Side-chain swaps in a nanobody against a DUF1330 domain-containing protein

The starting design was a 125-residue nanobody (VHH), seated on a mostly helical face of a DUF1330 domain-containing protein from Paenibacillaceae. All structures and binding effects described here were computed, and none was measured.

Target sequence: MNAYALMVEYRIEEEARADYLALIGRLAEGGVPVSLYEGTDQPNLFVEIWPAASEEEARACQEERLSERSPWVGIGGMVAGGRSRIHAWTFKPSLGRRPLA

Starting design: QVQLVESGGGSVQAGGSLRLSCAASGTTSSIDEVGWFRQAPGKEREGVAALILIVGYRYYADSVKGRFTVSLDNAKNTVYLQMNSLKPEDTALYYCAAFQFGPGSDSPRGYTSYWGQGTQVTVSA

Predicted complex (target, then binder):
């Protein structure tokens, strides 16, 4: 049903990790529709996946998520290297190419 | 429902100080984050400082670090922004905002925001 996505990637400062996870846990309790992943070999590297129903919705989600007029400004303070090191991309559904002999 | 009222703005010479207040009323126990934002003429609104209440984390924009301090007085339901060593670049309309995460938000990103009307800060050279 949701065929598009916004992906947001950043590294969290080691000293902010506990506070970051507590905040994200609070968001998850509230039903925020984000999926969170952490690198298996890269501690504190996090990826957010936000579902979207269209390209327009994904881009609107990107604008809001990166804006300085939302609660995400506080998380931006936890990012290693600052807000400029938050990377975001929108994605559309795609079929993988099958390997051919 | 949360209502926010800012006060404490005004005119000051460069190098001076001001303290902004944001008095909150209503169902304030559900607020997860409070922040100060500003907008100068012709510019986008930007975050200045924030207090993430569930962990006590304080955020400051690079442009104000070391000069501004955010604090909370729970007894008065009031958030303060102490602004020291003010510069003309700090001239802006300053807004207080409160954010509540979770279901029932008016944003598909999972939060409800409440905003004050703003208080003007003008710093002359």
């Amino acid at each position: 049903m949701n065929a598009y996505a916004l992906m947001v990637e950043y590294r969290i400062e080691e000293e902010a990790r506990a506070d970051y996870l507590a905040l994200i846990g609070r968001l998850a309790e509230g039903g925020v529709p984000v999926s969170l992943y952490e690198g298996t070999d890269q501690p504190n590297l996090f990826v957010e996946i936000w579902p979207a129903a269209s390209e327009e919705e994904a881009r609107a989600c990107q604008e809001e998520r990166l804006s300085e007029r939302s609660p995400w400004v506080g998380i931006g303070g936890m990012v290693a290297g600052g807000r400029s090191r938050i990377h975001a991309w929108t994605f559309k559904p795609s079929l993988g190419r099958r390997p051919l002999a | 429902q949360v209502q926010l009222v800012e006060s404490g703005g005004g005119s000051v010479q460069a190098g001076g100080s001001l303290r902004l207040s944001c008095a909150a009323s209503g169902t304030t126990s559900s607020i997860d984050e409070v922040g100060w934002f500003r907008q100068a003429p012709g510019k986008e609104r930007e975050g200045v400082a924030a207090l993430i209440l569930i962990v006590g984390y304080r955020y400051y924009a690079d442009s104000v670090k070391g000069r501004f301090t955010v604090s909370l007085d729970n007894a008065k339901n009031t958030v303060y922004l102490q602004m020291n060593s003010l510069k003309p670049e700090d001239t802006a309309l300053y807004y207080c905002a409160a954010f509540q995460f979770g279901p029932g938000s008016d944003s598909p990103r999972g939060y409800t925001s409440y905003w004050g009307q703003g208080t003007q800060v003008t710093v002359s050279a």

Numbering runs sequentially along each chain and follows no antibody scheme. The binder's CDR2 lay across target D19, L23, R26 and the stretch from G74 to M78, while CDR1 residue D32 formed a salt bridge with target R26. CDR3 set F99, F101 and Y111 around target P71, and its R109 reached target W50, C61 and E64. Framework residues F37 and W115 leaned on target R69.

1. With Y59S and P108V, the binder was predicted to rank above the starting design. In CDR2, Y59 had rested on target V73, G74 and G77, whereas serine hydrogen-bonded to the backbone of both glycines. Glycines leave the backbone exposed, which may suit a short hydroxyl side chain. In CDR3, P108 had grazed target P33, and valine found no lasting contact. Binder E46 also ceased to sit near the like charge of target E68. The swaps could not be credited separately, and both were carried forward as the running best.

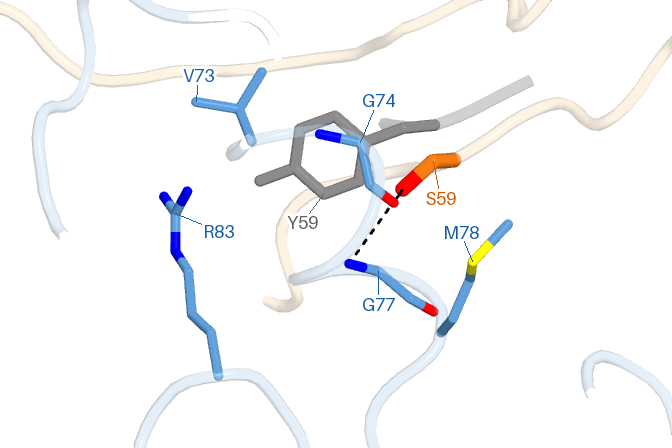
Y59S beside target V73, G74, G77, M78 and R83, with the old side chain gray, the new one orange and target residues blue. Here and below, any dashes link polar atoms that lie close in one sampled model; a bond that most other predictions lack is treated as absent in the text.

2. G102R and S105A, when placed in the running best, shifted predicted binding favorably. Neither CDR3 side chain did much directly: arginine lost the glycine's faint touch on target G30, and alanine brushed target G31 to P33, where serine had made no regular contact. However, binder G104 gained a backbone hydrogen bond to target G30 and V55 reached target A22, while the salt bridge from binder D32 was lost. The benefit may have come from a resettled loop. Both swaps were kept.

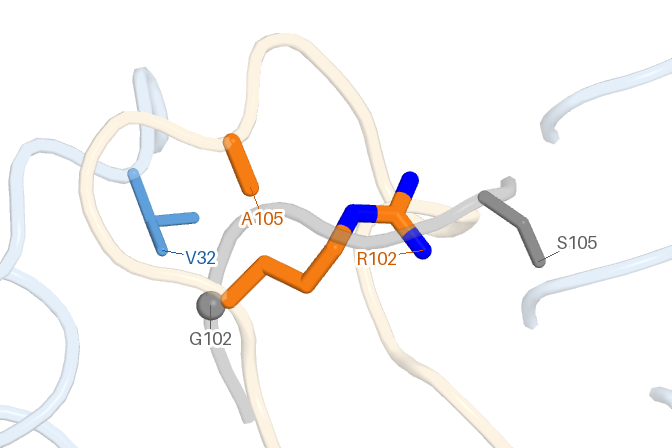
S105A and G102R with target V32, the old binder laid onto the new pose.

3. For Y111V, the computed binding verdict was strongly unfavorable. This CDR3 tyrosine had hydrogen-bonded to target E64 and lain against E64, S70 and P71; with valine, the binder could not be placed reliably. Valine has neither the hydroxyl nor the reach of the ring, and the loss of either could have mattered. Tyrosine was retained.

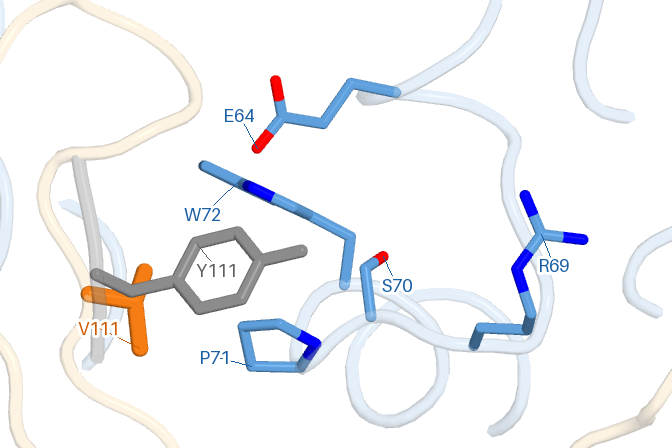
Y111V near target E64, S70, P71 and W72.

4. The predicted affinity of the variant with V55K and D106F came out far behind the running best. CDR2 valine had covered target D19, A22 and L23, but lysine touched only D19, giving up nonpolar contact. In CDR3, D106 had only skimmed target P33, while phenylalanine reached target V34, S35 and W50. Binder S59 also lost its hold on target G74, suggesting that the new contacts came at the cost of the existing fit. Neither swap was kept.

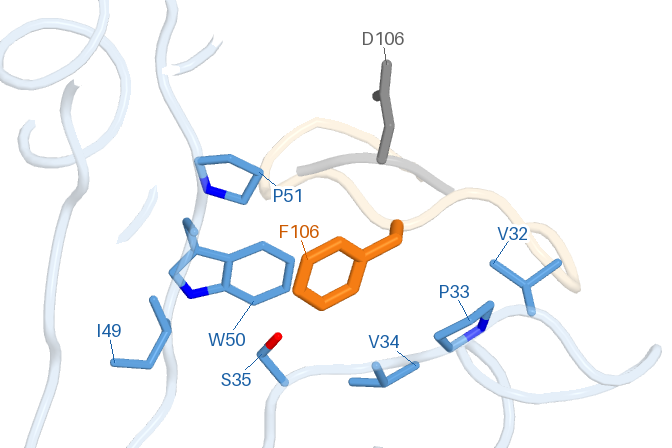
D106F near target P33, V34, S35 and W50, the old binder laid onto the new pose.

5. Carrying E33K and A50G, the binder was expected to interact far more weakly than the running best, and its position on the target was uncertain. CDR1 residue E33 had rested on target P71, and CDR2 residue A50 had just reached target G74. Reversing a charge beside a nonpolar patch or making the backbone more flexible could each have been costly. Both swaps were dropped.

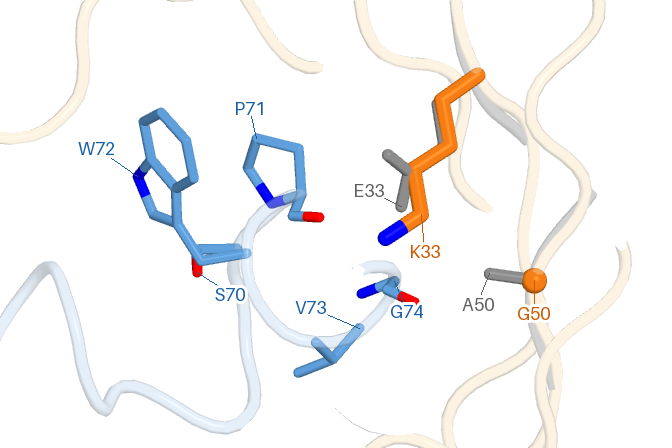
E33K and A50G near target P71 and G74, the variant laid onto the earlier design's pose.

6. With R109G, the binder was predicted to hold the target more firmly. By then this CDR3 arginine contacted only target E64, which glycine scarcely touched. Binder G47 lost a backbone hydrogen bond to target E68, and binder R45 came near the like charge of target R69, so the contacts did not explain the gain. Glycine may have let the loop turn more easily. The swap joined the running best.

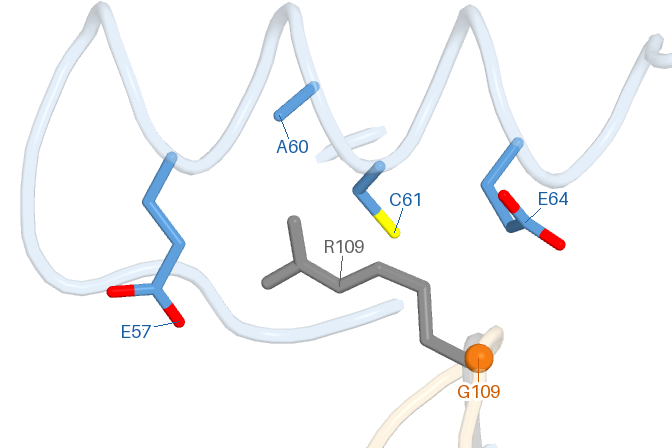
R109G near target E57, A60, C61 and E64.

7. With I52F and F101Y, the binder was predicted to rank far below the running best, and no dependable binding arrangement emerged. CDR2 residue I52 had fitted against target L23 and G74, and CDR3 residue F101 against target L27, P71 and W72. A larger ring at the first site or a hydroxyl at the second might have disturbed this nonpolar packing. The pair was discarded.

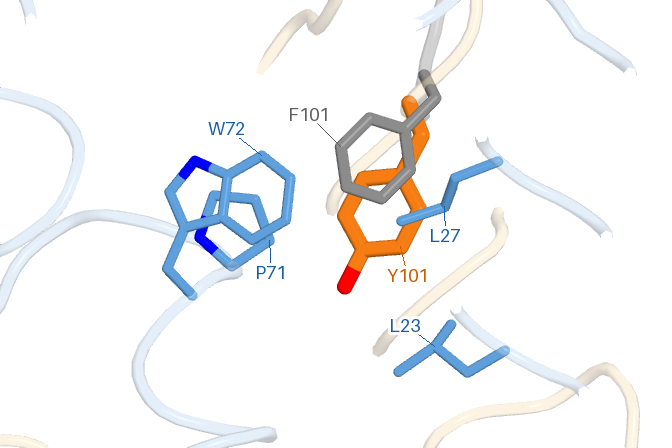
F101Y near target L23, L27, P71 and W72, the variant laid onto the earlier design's pose.

8. S59N and V108I, placed in the running best, shifted modelled binding sharply for the worse and left the pose in doubt. By this stage binder V108 occupied a pocket lined by target W50, C61, E64, R65 and W72, with a backbone hydrogen bond to W72. Isoleucine may have overfilled it, or asparagine may have been too long to reproduce the serine's bonds to target G74 and G77. Neither was adopted.

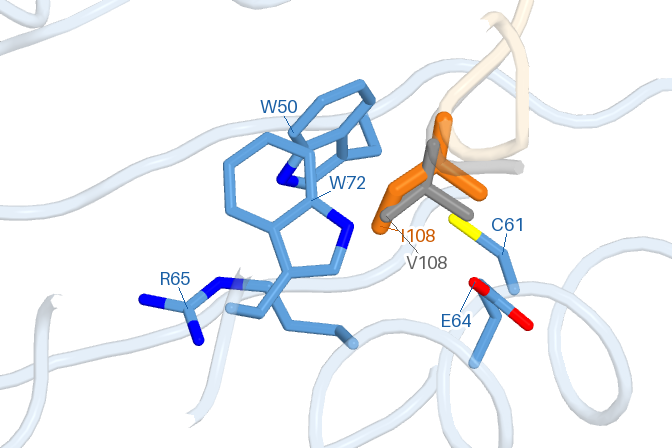
V108I among target W50, C61, E64, R65 and W72.

9. For E33L with V108F, the predicted verdict on binding was heavily unfavorable, with no trustworthy model of the complex. Leucine, replacing the glutamate on target P71, was chemically plausible beside a proline ring. Phenylalanine added considerable bulk where valine had fitted between target W50 and W72, making crowding a reasonable but unproven explanation. The running best was unchanged.

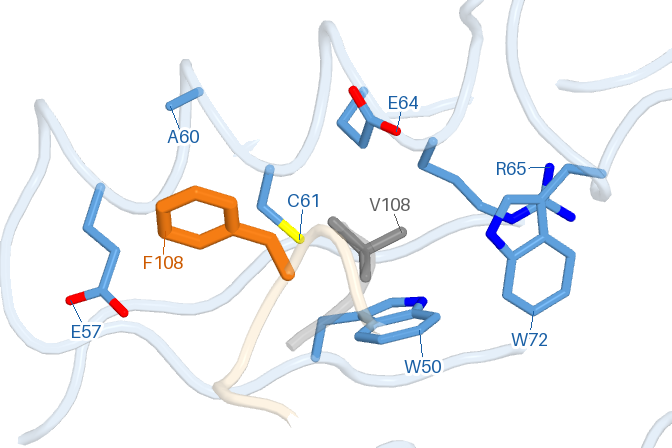
V108F among target W50, C61, E64, R65 and W72.

10. The computed affinity of the S113D variant fell far short of the running best, and the binder had no well-defined placement. This CDR3 serine had made no persistent target contact, so lost contacts could not account for the result. The added charge may have altered the conformation at the base of the loop. Serine stayed.

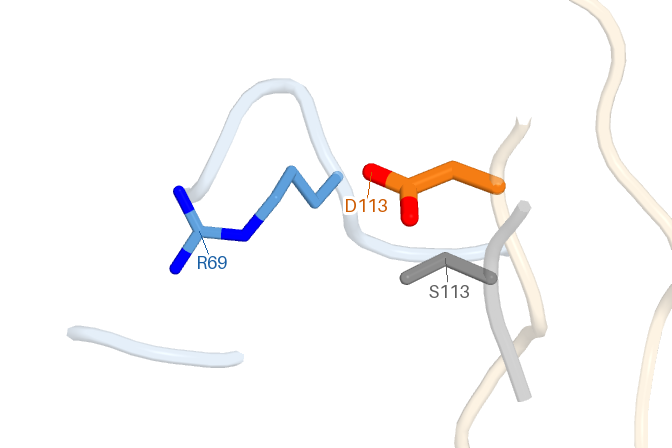
S113D with target R69.

11. Carrying S107Y and V108G, the binder formed a much weaker predicted interaction than the running best, without a convincing pose. In CDR3, S107 had lightly touched target P33 and W50, and tyrosine would have needed much more room there. Glycine removed the side chain that had filled the pocket beside target W72. Both swaps were set aside.

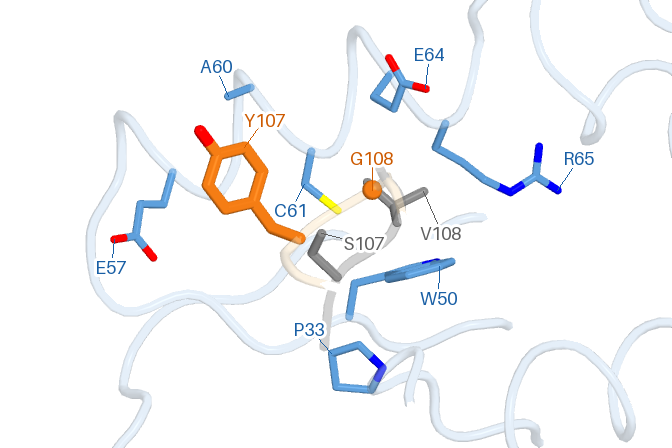
V108G and S107Y near target P33, W50, C61, E64 and R65.

12. With E33F and R102P, the modelled binder held the target more firmly. Phenylalanine kept the glutamate's contact with target P71 and added L23, plausibly a better match for this nonpolar patch. Proline, like arginine, only grazed target G30 but may have stiffened CDR3. Binder A105 gained a backbone hydrogen bond to target V32, F101 also reached V32, and binder R45 no longer showed a like-charge pairing with target R69. Both swaps were carried forward, their separate contributions unknown.

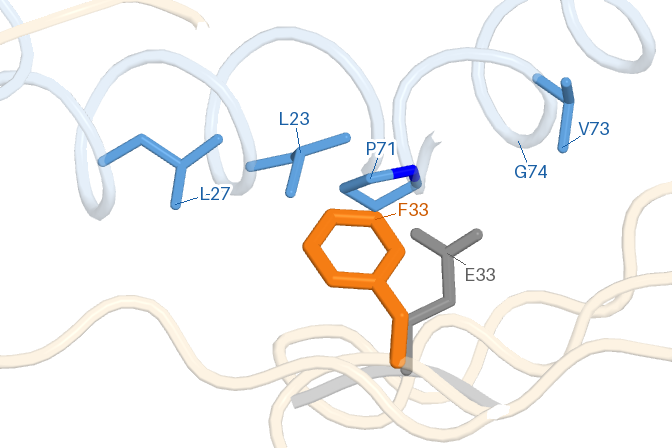
E33F near target L23, L27, P71 and G74.

13. With V55I and F99W, the binder was expected to rank far below the running best. Isoleucine touched the same target D19, A22 and L23 as valine, and in CDR3 tryptophan met the same target S70 and P71 as phenylalanine. Elsewhere, binder G47 lost its hydrogen bond to target E68, and I52 lost contact with target M78. The extra bulk may have nudged the binder out of place without finding new partners. Neither swap was kept.

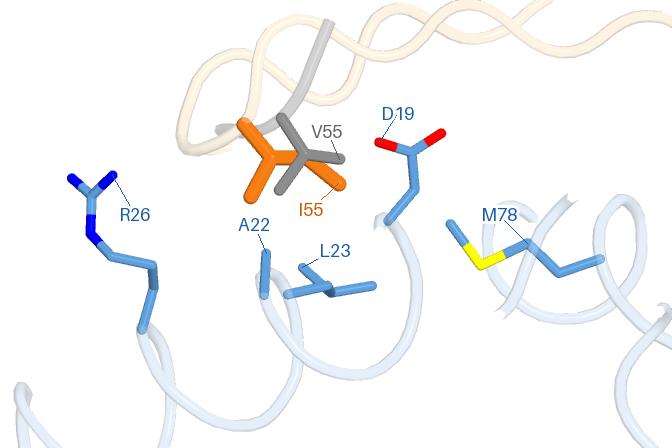
V55I near target D19, A22, L23 and R26.

14. A105Q, introduced into the running best, shifted predicted binding very unfavorably. Alanine had shared a backbone hydrogen bond with target V32, whereas glutamine only brushed target G30, G31 and V32. Since this swap was made alone, it suggested that a small side chain allowed the two backbones to meet. Alanine was retained.

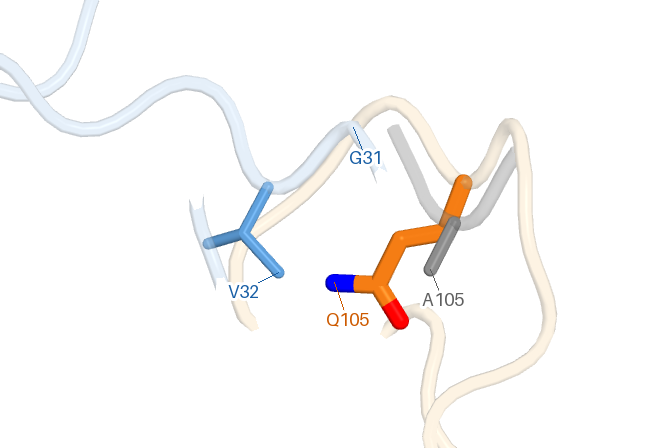
A105Q beside target G31 and V32.

15. For S59T with F99H, the computed verdict was decidedly unfavorable, and the binding geometry was unresolved. Threonine preserved the hydroxyl that had bonded to target G74 and G77 but added a methyl group close to their backbone. Histidine put a smaller, more polar ring where phenylalanine had covered target S70 and P71. Either could have been responsible, and both were dropped.

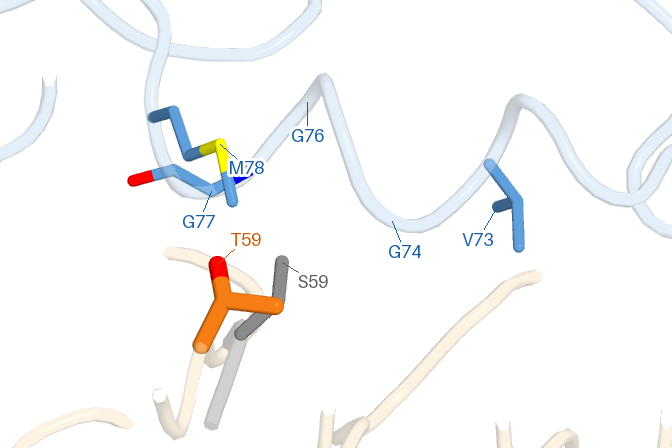
S59T near target V73, G74, G77 and M78.

16. The expected affinity of the variant with I52T and P103F came out far behind the running best, and its docking was uncertain. Threonine offered less nonpolar surface than the isoleucine that had spanned target L23, G74 and M78. CDR3 residue P103 had hardly touched target G30, but may have shaped the loop for the neighboring backbone bonds. The pair was not adopted.

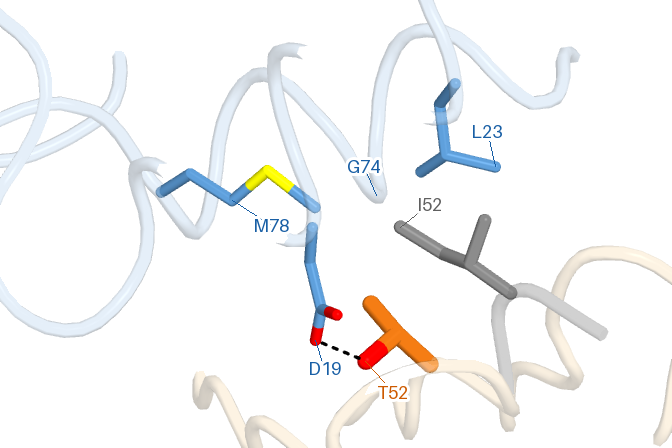
I52T near target D19, L23, G74 and M78.

17. Carrying D106G and V108G, the binder was predicted to interact far more weakly than the running best, with no credible placement. Binder D106 had made only glancing contact with target G31 and P33. Two more glycines may have loosened CDR3, and the pocket again lost its valine. Both variants with G108 fared poorly, although each included another swap. The running best stood.

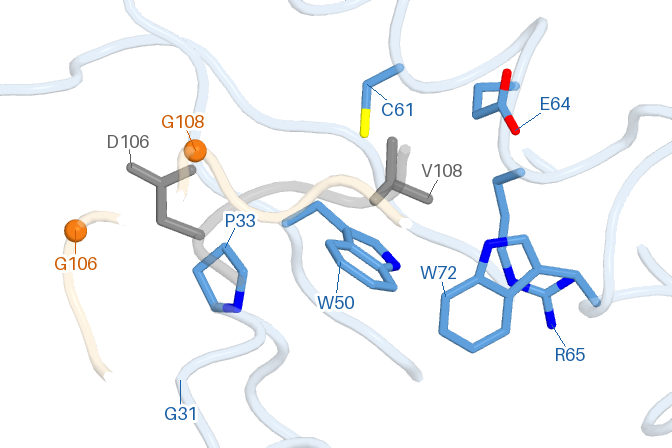
V108G and D106G near target P33, W50, E64 and W72, the variant laid onto the earlier design's pose.

18. With P102F and G109A, the binder was modelled as holding the target much less firmly, and could not be positioned with confidence. Binder P102 and G109 had made only marginal contact with target G30 and E64, respectively, so the contacts offered little explanation. Proline restricts the backbone and glycine permits unusual turns, and CDR3 may have depended on either. Both swaps were discarded.

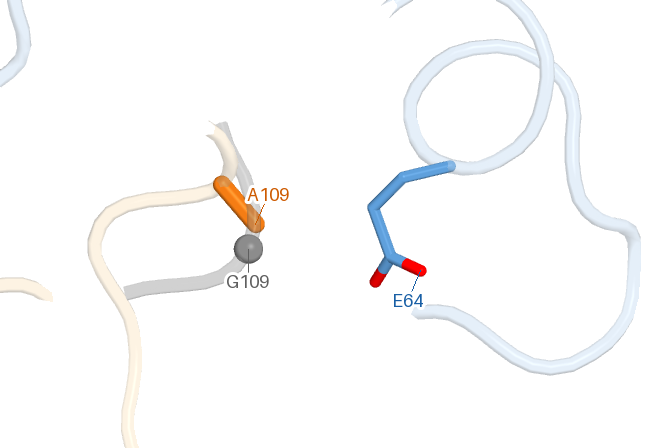
G109A beside target E64.

The overall best was the design from round 12, carrying E33F, Y59S, G102P, S105A, P108V and R109G relative to the start. It was predicted to bind far better than the starting design, and its interface was modelled with confidence.

Final design: QVQLVESGGGSVQAGGSLRLSCAASGTTSSIDFVGWFRQAPGKEREGVAALILIVGYRSYADSVKGRFTVSLDNAKNTVYLQMNSLKPEDTALYYCAAFQFPPGADSVGGYTSYWGQGTQVTVSA

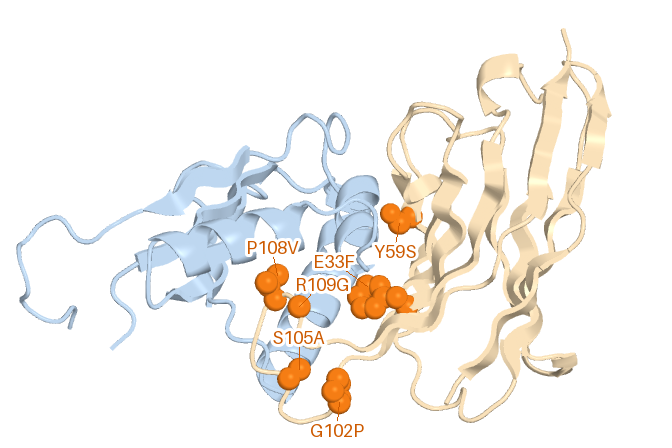
The whole final complex, with the target pale blue, the binder pale orange and side chains that differ from the start as orange spheres.

For this target, the predictions favored nonpolar cover around L23, L27, P71 and M78, supplied by aromatic binder residues F33, Y57, F99 and F101 and aliphatic I52, I54 and V55. They also favored serine at binder position 59 against the exposed backbone of target G74 and G77, valine at 108 in the pocket between target W50 and W72, and tyrosine at 111 to join target E64 and P71. Small binder residues G104 and A105 paired with the backbone of target G30 and V32, glycine was preferred to arginine at 109, and framework F37, R45 and W115 rested on target R69.

The clearest things to avoid, each tested alone, were valine at binder position 111, glutamine at 105 and aspartate at 113. Paired swaps also argued, less conclusively, against resizing the side chains at 52, 55, 99 and 108, enlarging S59, adding polarity at 101, or replacing the prolines and glycine at 102, 103 and 109 in the final CDR3.